Mutating a minibinder against DNA-damage-inducible protein D

The target is DNA-damage-inducible protein D, a bacterial protein, and the binder is a helical minibinder of 71 residues.

Target sequence: MKEHNKQLVEAAQQAGVATAIDFAIFQNHGYRGLYGGLDQKAIHQRKGLKKSQKILDHMGSTELAANLFRATQTEEKLKRDGVNSKQQANTTHFDVGRKVRQTIQELGGTMPEELPTPQVNIKQLENSVKITEKK

Starting binder sequence: SNEEKKEFVYQYAFSMLKLKLKLPKDLKKMVEKGIEDFMKKLISNGPITKEEAKKIIEKAKKRVEEIRKQQ

Structure prediction before any mutation:
């Protein structure tokens, strides 16, 4: 999770997304594009997560792959287009998210907001395996 | 068009396989499963055949390996 975000963060910073608030706005444009208008807060509520839980830790493989693809494509487009303002970065993120969503729909895939939320995240699975091995 | 759909699928596979190189082992497995599930859905829904999906994956793997060697 941290490694794939590092490259998007660096590309966004070079485009003018400088503050934590700027980055939160930038990320919400990506989410709104991919999730048909839902931002991070709305996705969090839809998944029924506790305040301390992060949406990226509570995605199945299909949903996670779509989000990682959105992030990768946004990074490449920001660099390719020489984006140098946070407003353009936000629009770019939204447009990439929207295009990924449209293509998933045309290919007959399930919309990200309709995919099931796993009952166990990666950390919970790893902890469960460690407990079982010590018995 | 069908060619545009195949190009999107290729870019998806290529990008995810490239990203996988940088991920921890458990996340690599999740990304691999995500790619597999997406391809199964496309084959099931009919935009691409099983043979086309195989060729797209092989092409993406080859391209990722070329990039890895240049680094």
């Amino acid at each position: 999770m941290k490694e794939h975000n590092k490259q998007l963060v660096e590309a966004a910073q070079q485009a003018g997304v400088a503050t934590a608030i700027d980055f939160a706005i930038f990320q919400n444009h990506g989410y709104r594009g991919l999730y048909g208008g839902l931002d991070q807060k709305a996705i969090h509520q839809r998944k029924g997560l506790k305040k301390s839980q992060k949406i990226l830790d509570h995605m199945g493989s299909t949903e996670l792959a779509a989000n990682l693809f959105r992030a990768t494509q946004t990074e490449e487009k920001l660099k390719r287009d020489g984006v140098n303002s946070k407003q353009q970065a936000n629009t770019t993120h939204f447009d990439v998210g929207r295009k990924v969503r449209q293509t998933i729909q045309e290919l007959g895939g399930t919309m990200p907001e309709e995919l099931p939320t796993p009952q166990v995240n990666i950390k919970q699975l790893e902890n469960s395996v460690k407990i079982t091995e010590k018995k | 068009s069908n060619e545009e759909k195949k190009e999107f699928v290729y870019q998806y596979a290529f990008s995810m396989l490239k990203l996988k190189l940088k991920l921890p082992k458990d996340l690599k497995k999740m990304v691999e499963k995500g790619i597999e599930d997406f391809m199964k859905k496309l084959i099931s829904n009919g935009p691409i055949t099983k043979e086309e999906a195989k060729k797209i994956i092989e092409k993406a793997k080859k391209r990722v390996e070329e990039i890895r060697k240049q680094q």

The site is mostly helical. It takes in the target's stretches from S61 to Q73 and from V100 to L107, the loop from G108 to T110, residues between I122 and E133, and a few near the N terminus. All structures and binding outcomes here are computed estimates, and none has been measured.

Each mutant is made from the working design, the best so far, and compared with it. At first this is the starting binder, which cannot be placed reliably on the target, so its contacts are unknown.

What happens if K41N replaces a long, positive lysine in the binder's second helix with a short, neutral amide?

Prediction: Binding is expected to stay about the same. The pose remains uncertain, and removing this charge brings no evident benefit, so K41 stays.

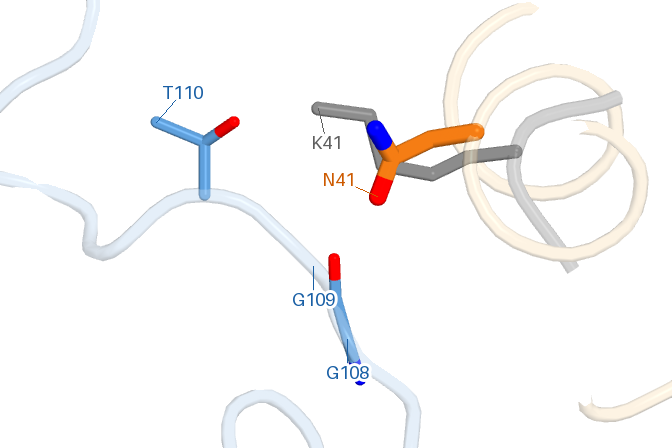
K41N is shown with the old side chain in gray, the new one in orange, and target G108, G109 and T110 in blue. The close-ups each come from a single predicted structure, whose polar contacts are dashed; only those that persist from model to model count as bonds in the text.

In the binder's first helix, M16Y trades flexible methionine for an aromatic ring. How does that fare?

Prediction: The mutant is predicted to bind more weakly and is set aside. Tyrosine may be too bulky or rigid here, though there is no dependable pose to check that against.

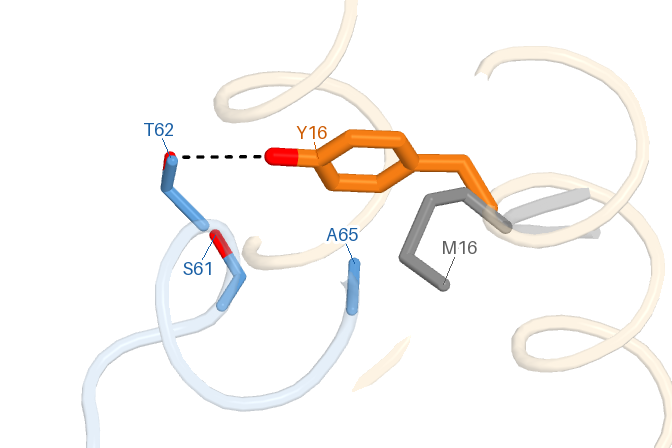
M16Y is shown with target S61, T62 and A65, the old binder laid onto the new pose.

F8V, also in the first helix, keeps a hydrophobic side chain but shrinks it. Does size matter here?

Prediction: Weaker binding is predicted, so F8 is retained. The loss of nonpolar surface is a plausible cause, but neither version has contacts we can trust.

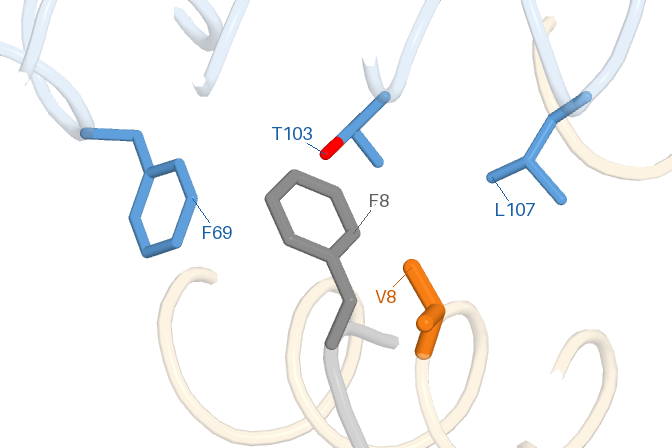
F8V appears with target F69, T103 and L107.

What does reversing a charge in the second helix, with K29E, do?

Prediction: Computed binding is essentially unchanged. The binder still has no settled placement, and the working design keeps K29.

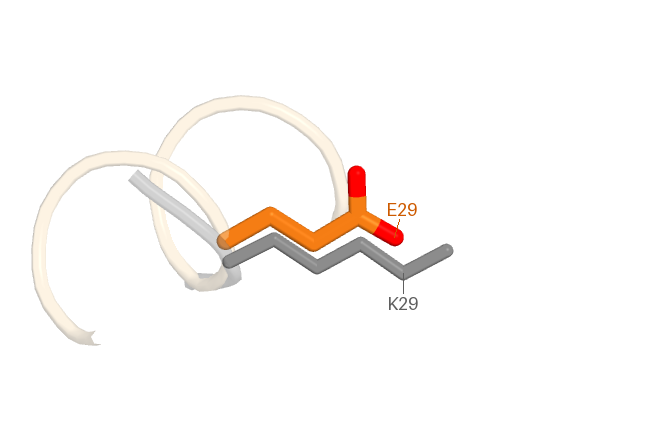
K29E is shown with no target residue close enough to be drawn.

G34K puts a long, charged side chain where the second helix has none. What should we expect?

Prediction: This mutant is predicted to bind more weakly, and G34 stays. Lysine usually suits a helix better than glycine, so space may be tight here, but the pose is too uncertain to say.

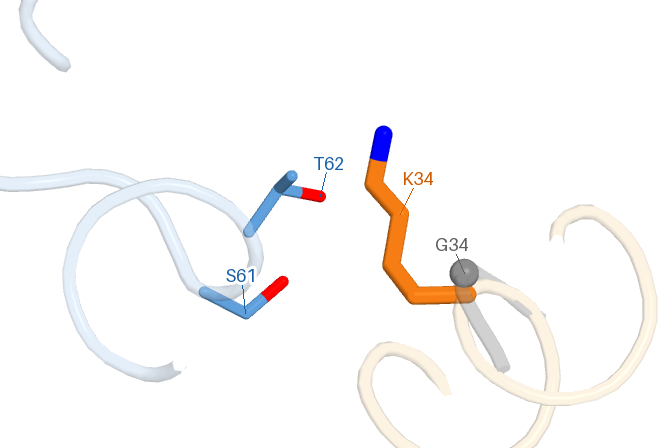
G34K is shown with target S61 and T62, the old binder laid onto the new pose.

Farther along that helix, N45M exchanges a polar amide for a longer, nonpolar side chain. Which way does binding go?

Prediction: It is expected to weaken, so N45 remains. Methionine lacks the amide's hydrogen-bonding ability, a possible explanation that these unresolved poses cannot confirm.

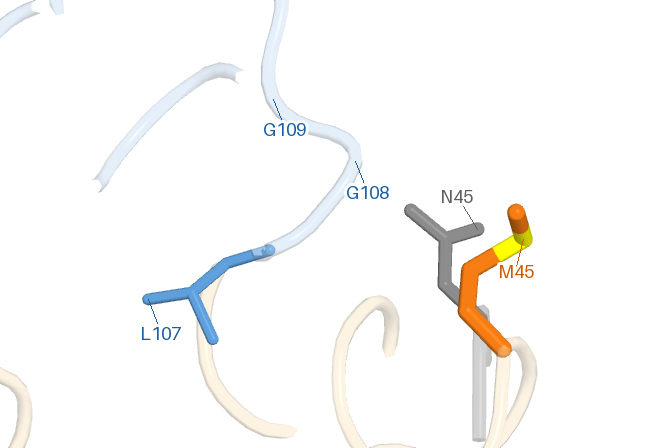
N45M appears with target L107, G108 and G109.

How does the first helix take Y12I, which swaps a ring and its hydroxyl for a branched aliphatic group?

Prediction: The mutant is modelled as binding more weakly, and Y12 is kept. With the placement still in doubt, we cannot tell whether the ring, the hydroxyl or both are missed.

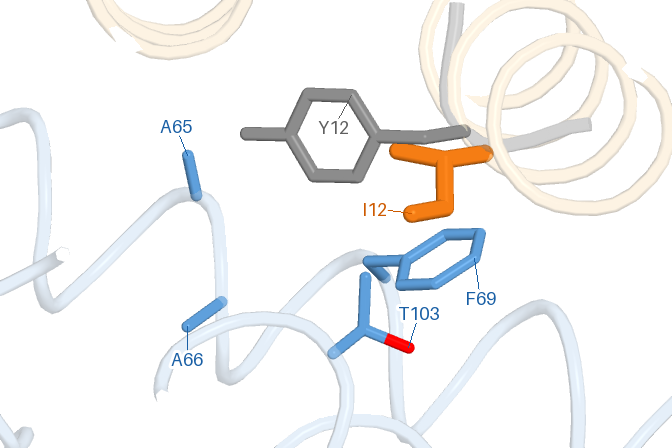
Y12I appears with target A65, A66, F69 and T103.

K41E turns the lysine at position 41 of the second helix, whose contacts are unknown, into an acid. What follows?

Prediction: The mutant is predicted to bind more tightly and becomes the working design. It has a credible pose, in which E41 rests against target G109 and T110 and hydrogen bonds to both the backbone and the side chain of T110. Since asparagine makes no difference here, the gain probably comes from a carboxylate that reaches this loop, more than from losing the positive charge.

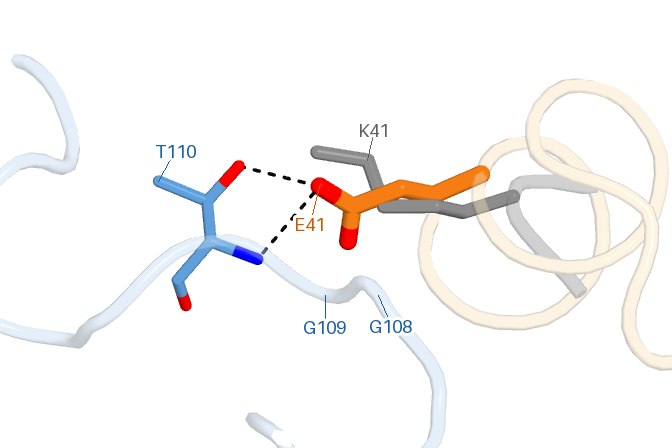
K41E appears with target G108, G109 and T110.

Binder D26, early in the second helix, makes no consistent contact with the target. What does D26L do?

Prediction: Tighter binding is predicted, and D26L is carried forward with K41E. L26 lies against target L125 and E126, and the backbone of binder M30 gains a hydrogen bond to target S61. Leucine likely gives the target's L125 a nonpolar partner that aspartate cannot supply.

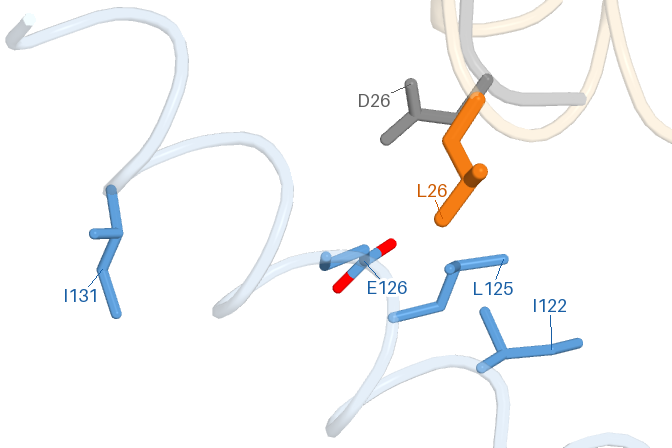
D26L appears with target I122, L125, E126 and I131.

Binder Y12, in the first helix, leans on target F69. How does the larger ring system of Y12W compare?

Prediction: It is expected to bind more weakly, so tyrosine stays. W12 touches target A65, A66, F69 and I104, but binder F8 loses its contact with target V100, and binder F38 loses target I104. The larger ring seems to win its contacts at its neighbours' expense.

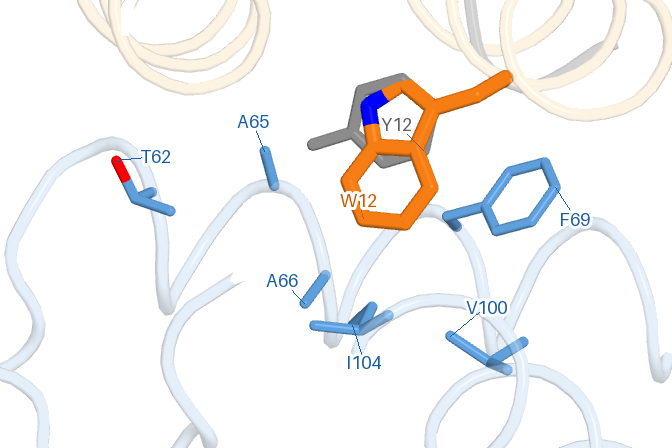
Y12W appears with target A65, A66, F69, V100 and I104.

Binder L26 sits against target L125 and E126. What if L26K offers that patch a positive charge?

Prediction: Modelled binding weakens, and L26 is retained. K26 contacts target E126 and hydrogen bonds to its backbone, but no longer meets L125. Both aspartate and lysine trail leucine here, which suggests that the nonpolar contact is worth more than the new hydrogen bond.

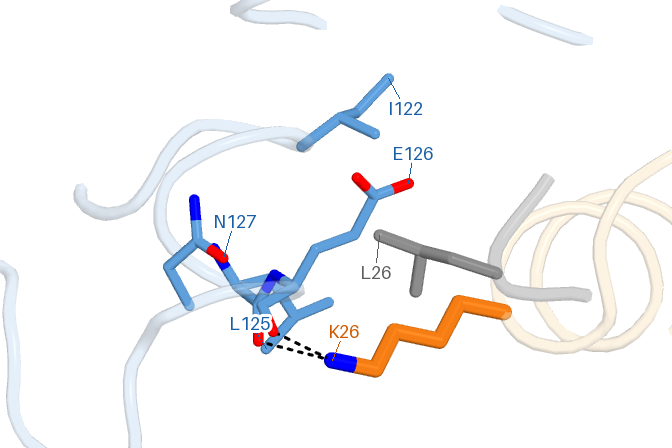
L26K appears with target I122, L125, E126 and N127.

Binder D37, in the second helix, only grazes target T62. Does neutralizing it with D37N change anything?

Prediction: No real shift in binding is computed, and D37 stays. N37 brushes T62 just as lightly, so the charge probably matters little at so marginal a contact.

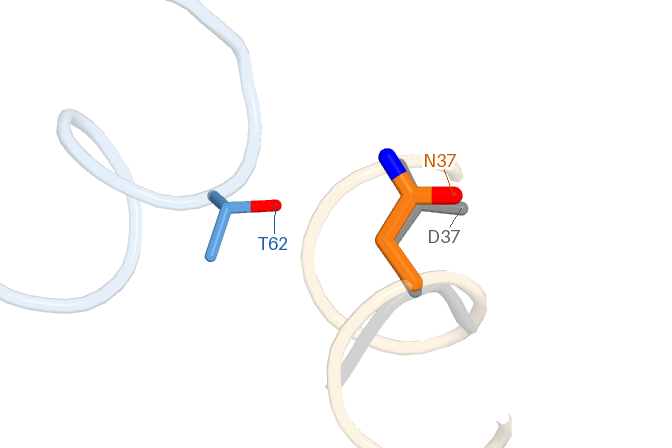
D37N appears with target T62.

Binder E41 contacts target G109 and hydrogen bonds to T110. What comes of E41Q, which keeps the length and drops the charge?

Prediction: The mutant is predicted to bind more weakly, so E41 remains. Q41 only skims target G109 and T110, and the hydrogen bonds are gone. Reach alone appears insufficient: the charged carboxylate is a stronger acceptor and likely suits the backbone NH and hydroxyl of T110 better.

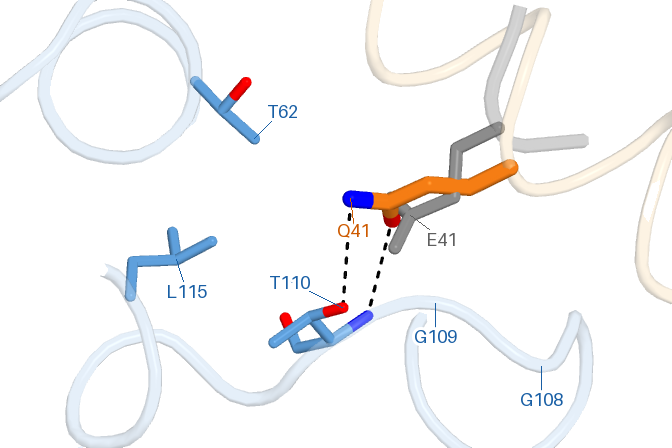
E41Q appears with target residues including G108, G109 and T110.

Binder L42, in the second helix, presses against target L107. What does L42F, a larger hydrophobic residue, bring?

Prediction: Far weaker binding is predicted, and L42 is kept. The mutant can no longer be placed reliably, so no contacts explain the loss. One possibility is that the rigid ring does not fit the space that leucine fills.

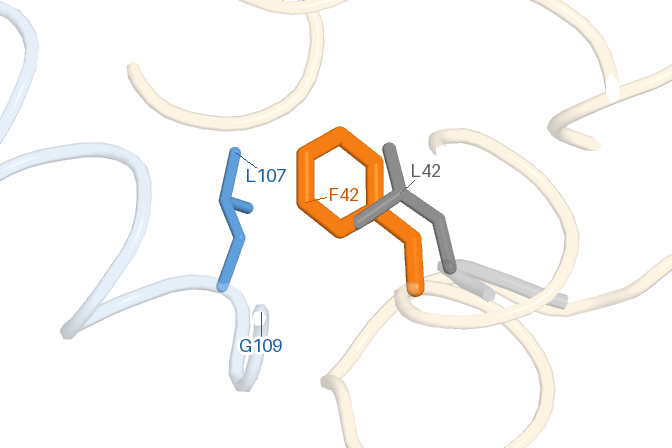
L42F appears with target L107 and G109.

Binder M16, in the first helix, lies against target A65, L68 and F69. How does the shorter, branched side chain of M16L fare?

Prediction: The mutant is predicted to bind far more tightly, and M16L joins the working design. L16 touches the same target residues, while binder F8 gains target I104, and binder Y12 gains target A65 and a hydrogen bond to the backbone of A66. Leucine, less flexible than methionine and smaller than tyrosine, may let the whole helix seat more snugly.

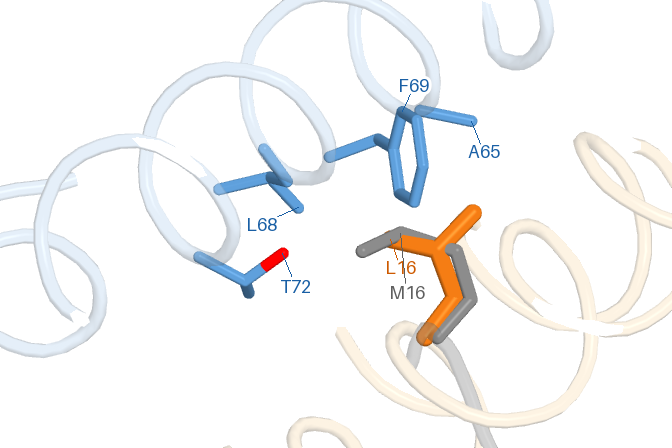
M16L appears with target A65, L68, F69 and T72.

Binder K29, in the second helix, has no lasting contact with the target. What about a small polar residue, as in K29T?

Prediction: Expected binding holds level, and K29 stays. T29 also makes no steady contact, probably because this position lies outside the interface.

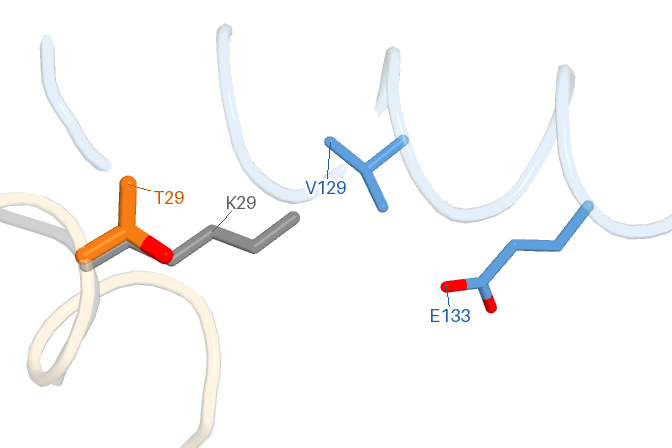
K29T appears with target V129 and E133.

Binder L19, in the first helix, touches target L68 and T72. What happens when L19E puts a charge there?

Prediction: The mutant is predicted to bind about as tightly, and the working design keeps L19. E19 holds the contact with target T72 but loses L68. The contacts do not explain why this costs so little, though the carboxylate may remain exposed to water.

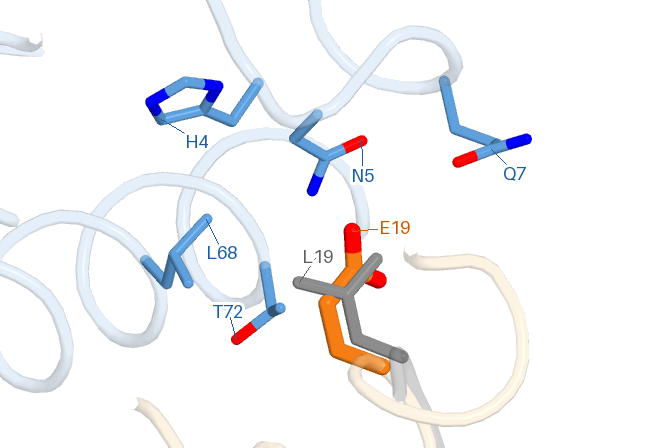
L19E appears with target H4, Q7, L68 and T72.

Would a long, nonpolar side chain, through K29M, behave differently from the binder's unengaged K29?

Prediction: Computed binding is much the same, so the mutation is not adopted. M29 finds no regular partner on the target. Glutamate, threonine and methionine all match lysine here, suggesting that binding asks little of this side chain.

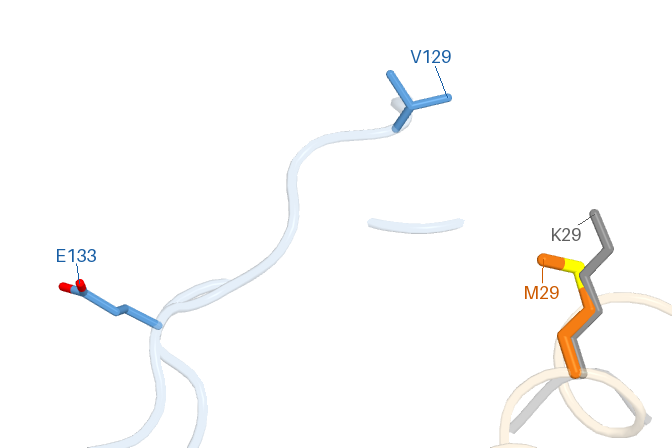
K29M appears with target V129 and E133.

Binder K25, near the start of the second helix, forms a salt bridge with target E133. What does K25R do by keeping the charge and changing its shape?

Prediction: Binding is modelled as roughly equal, and K25 stays. R25 makes only glancing contact with target V129 and E133. The salt bridge seems to contribute little, as is common for ion pairs exposed to water.

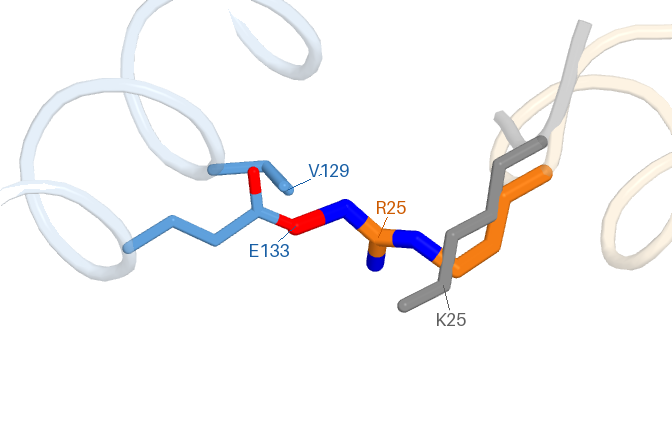
K25R appears with target V129 and E133.

The best design of the series carries M16L, D26L and K41E. It has a confidently modelled interface and is predicted to bind far more tightly than the starting binder.

Final binder sequence: SNEEKKEFVYQYAFSLLKLKLKLPKLLKKMVEKGIEDFMKELISNGPITKEEAKKIIEKAKKRVEEIRKQQ

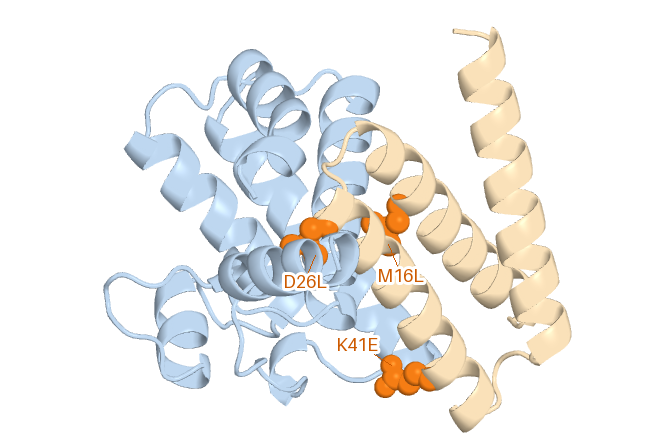
The whole final complex is shown with the target in pale blue, the binder in pale orange, and the side chains that differ from the start as orange spheres.

What, then, does this target want from a binder? The predictions favor a closely fitted hydrophobic face. On the binder's first helix, that means phenylalanine at 8 against target F69, V100, T103, I104 and L107, tyrosine at 12 against target A65, A66 and F69 with a hydrogen bond to the A66 backbone, and leucine at 16 against target A65, L68 and F69. On the second helix, they favor leucine at 26 beside target L125 and leucine at 42 beside target L107.

At the target's loop they favor polar partners: glutamate at binder position 41 for T110, and asparagine at 45, which hydrogen bonds to the backbone of target G108 in the final model. Binder positions 19, 25, 29 and 37 tolerate the substitutions tried, with little change in predicted binding.

The predictions argue against extra bulk at binder positions 12, 16, 34 and especially 42, against replacing the rings at 8 and 12 with smaller aliphatic groups, against a charge at 26, and against giving up the carboxylate at 41 or the amide at 45.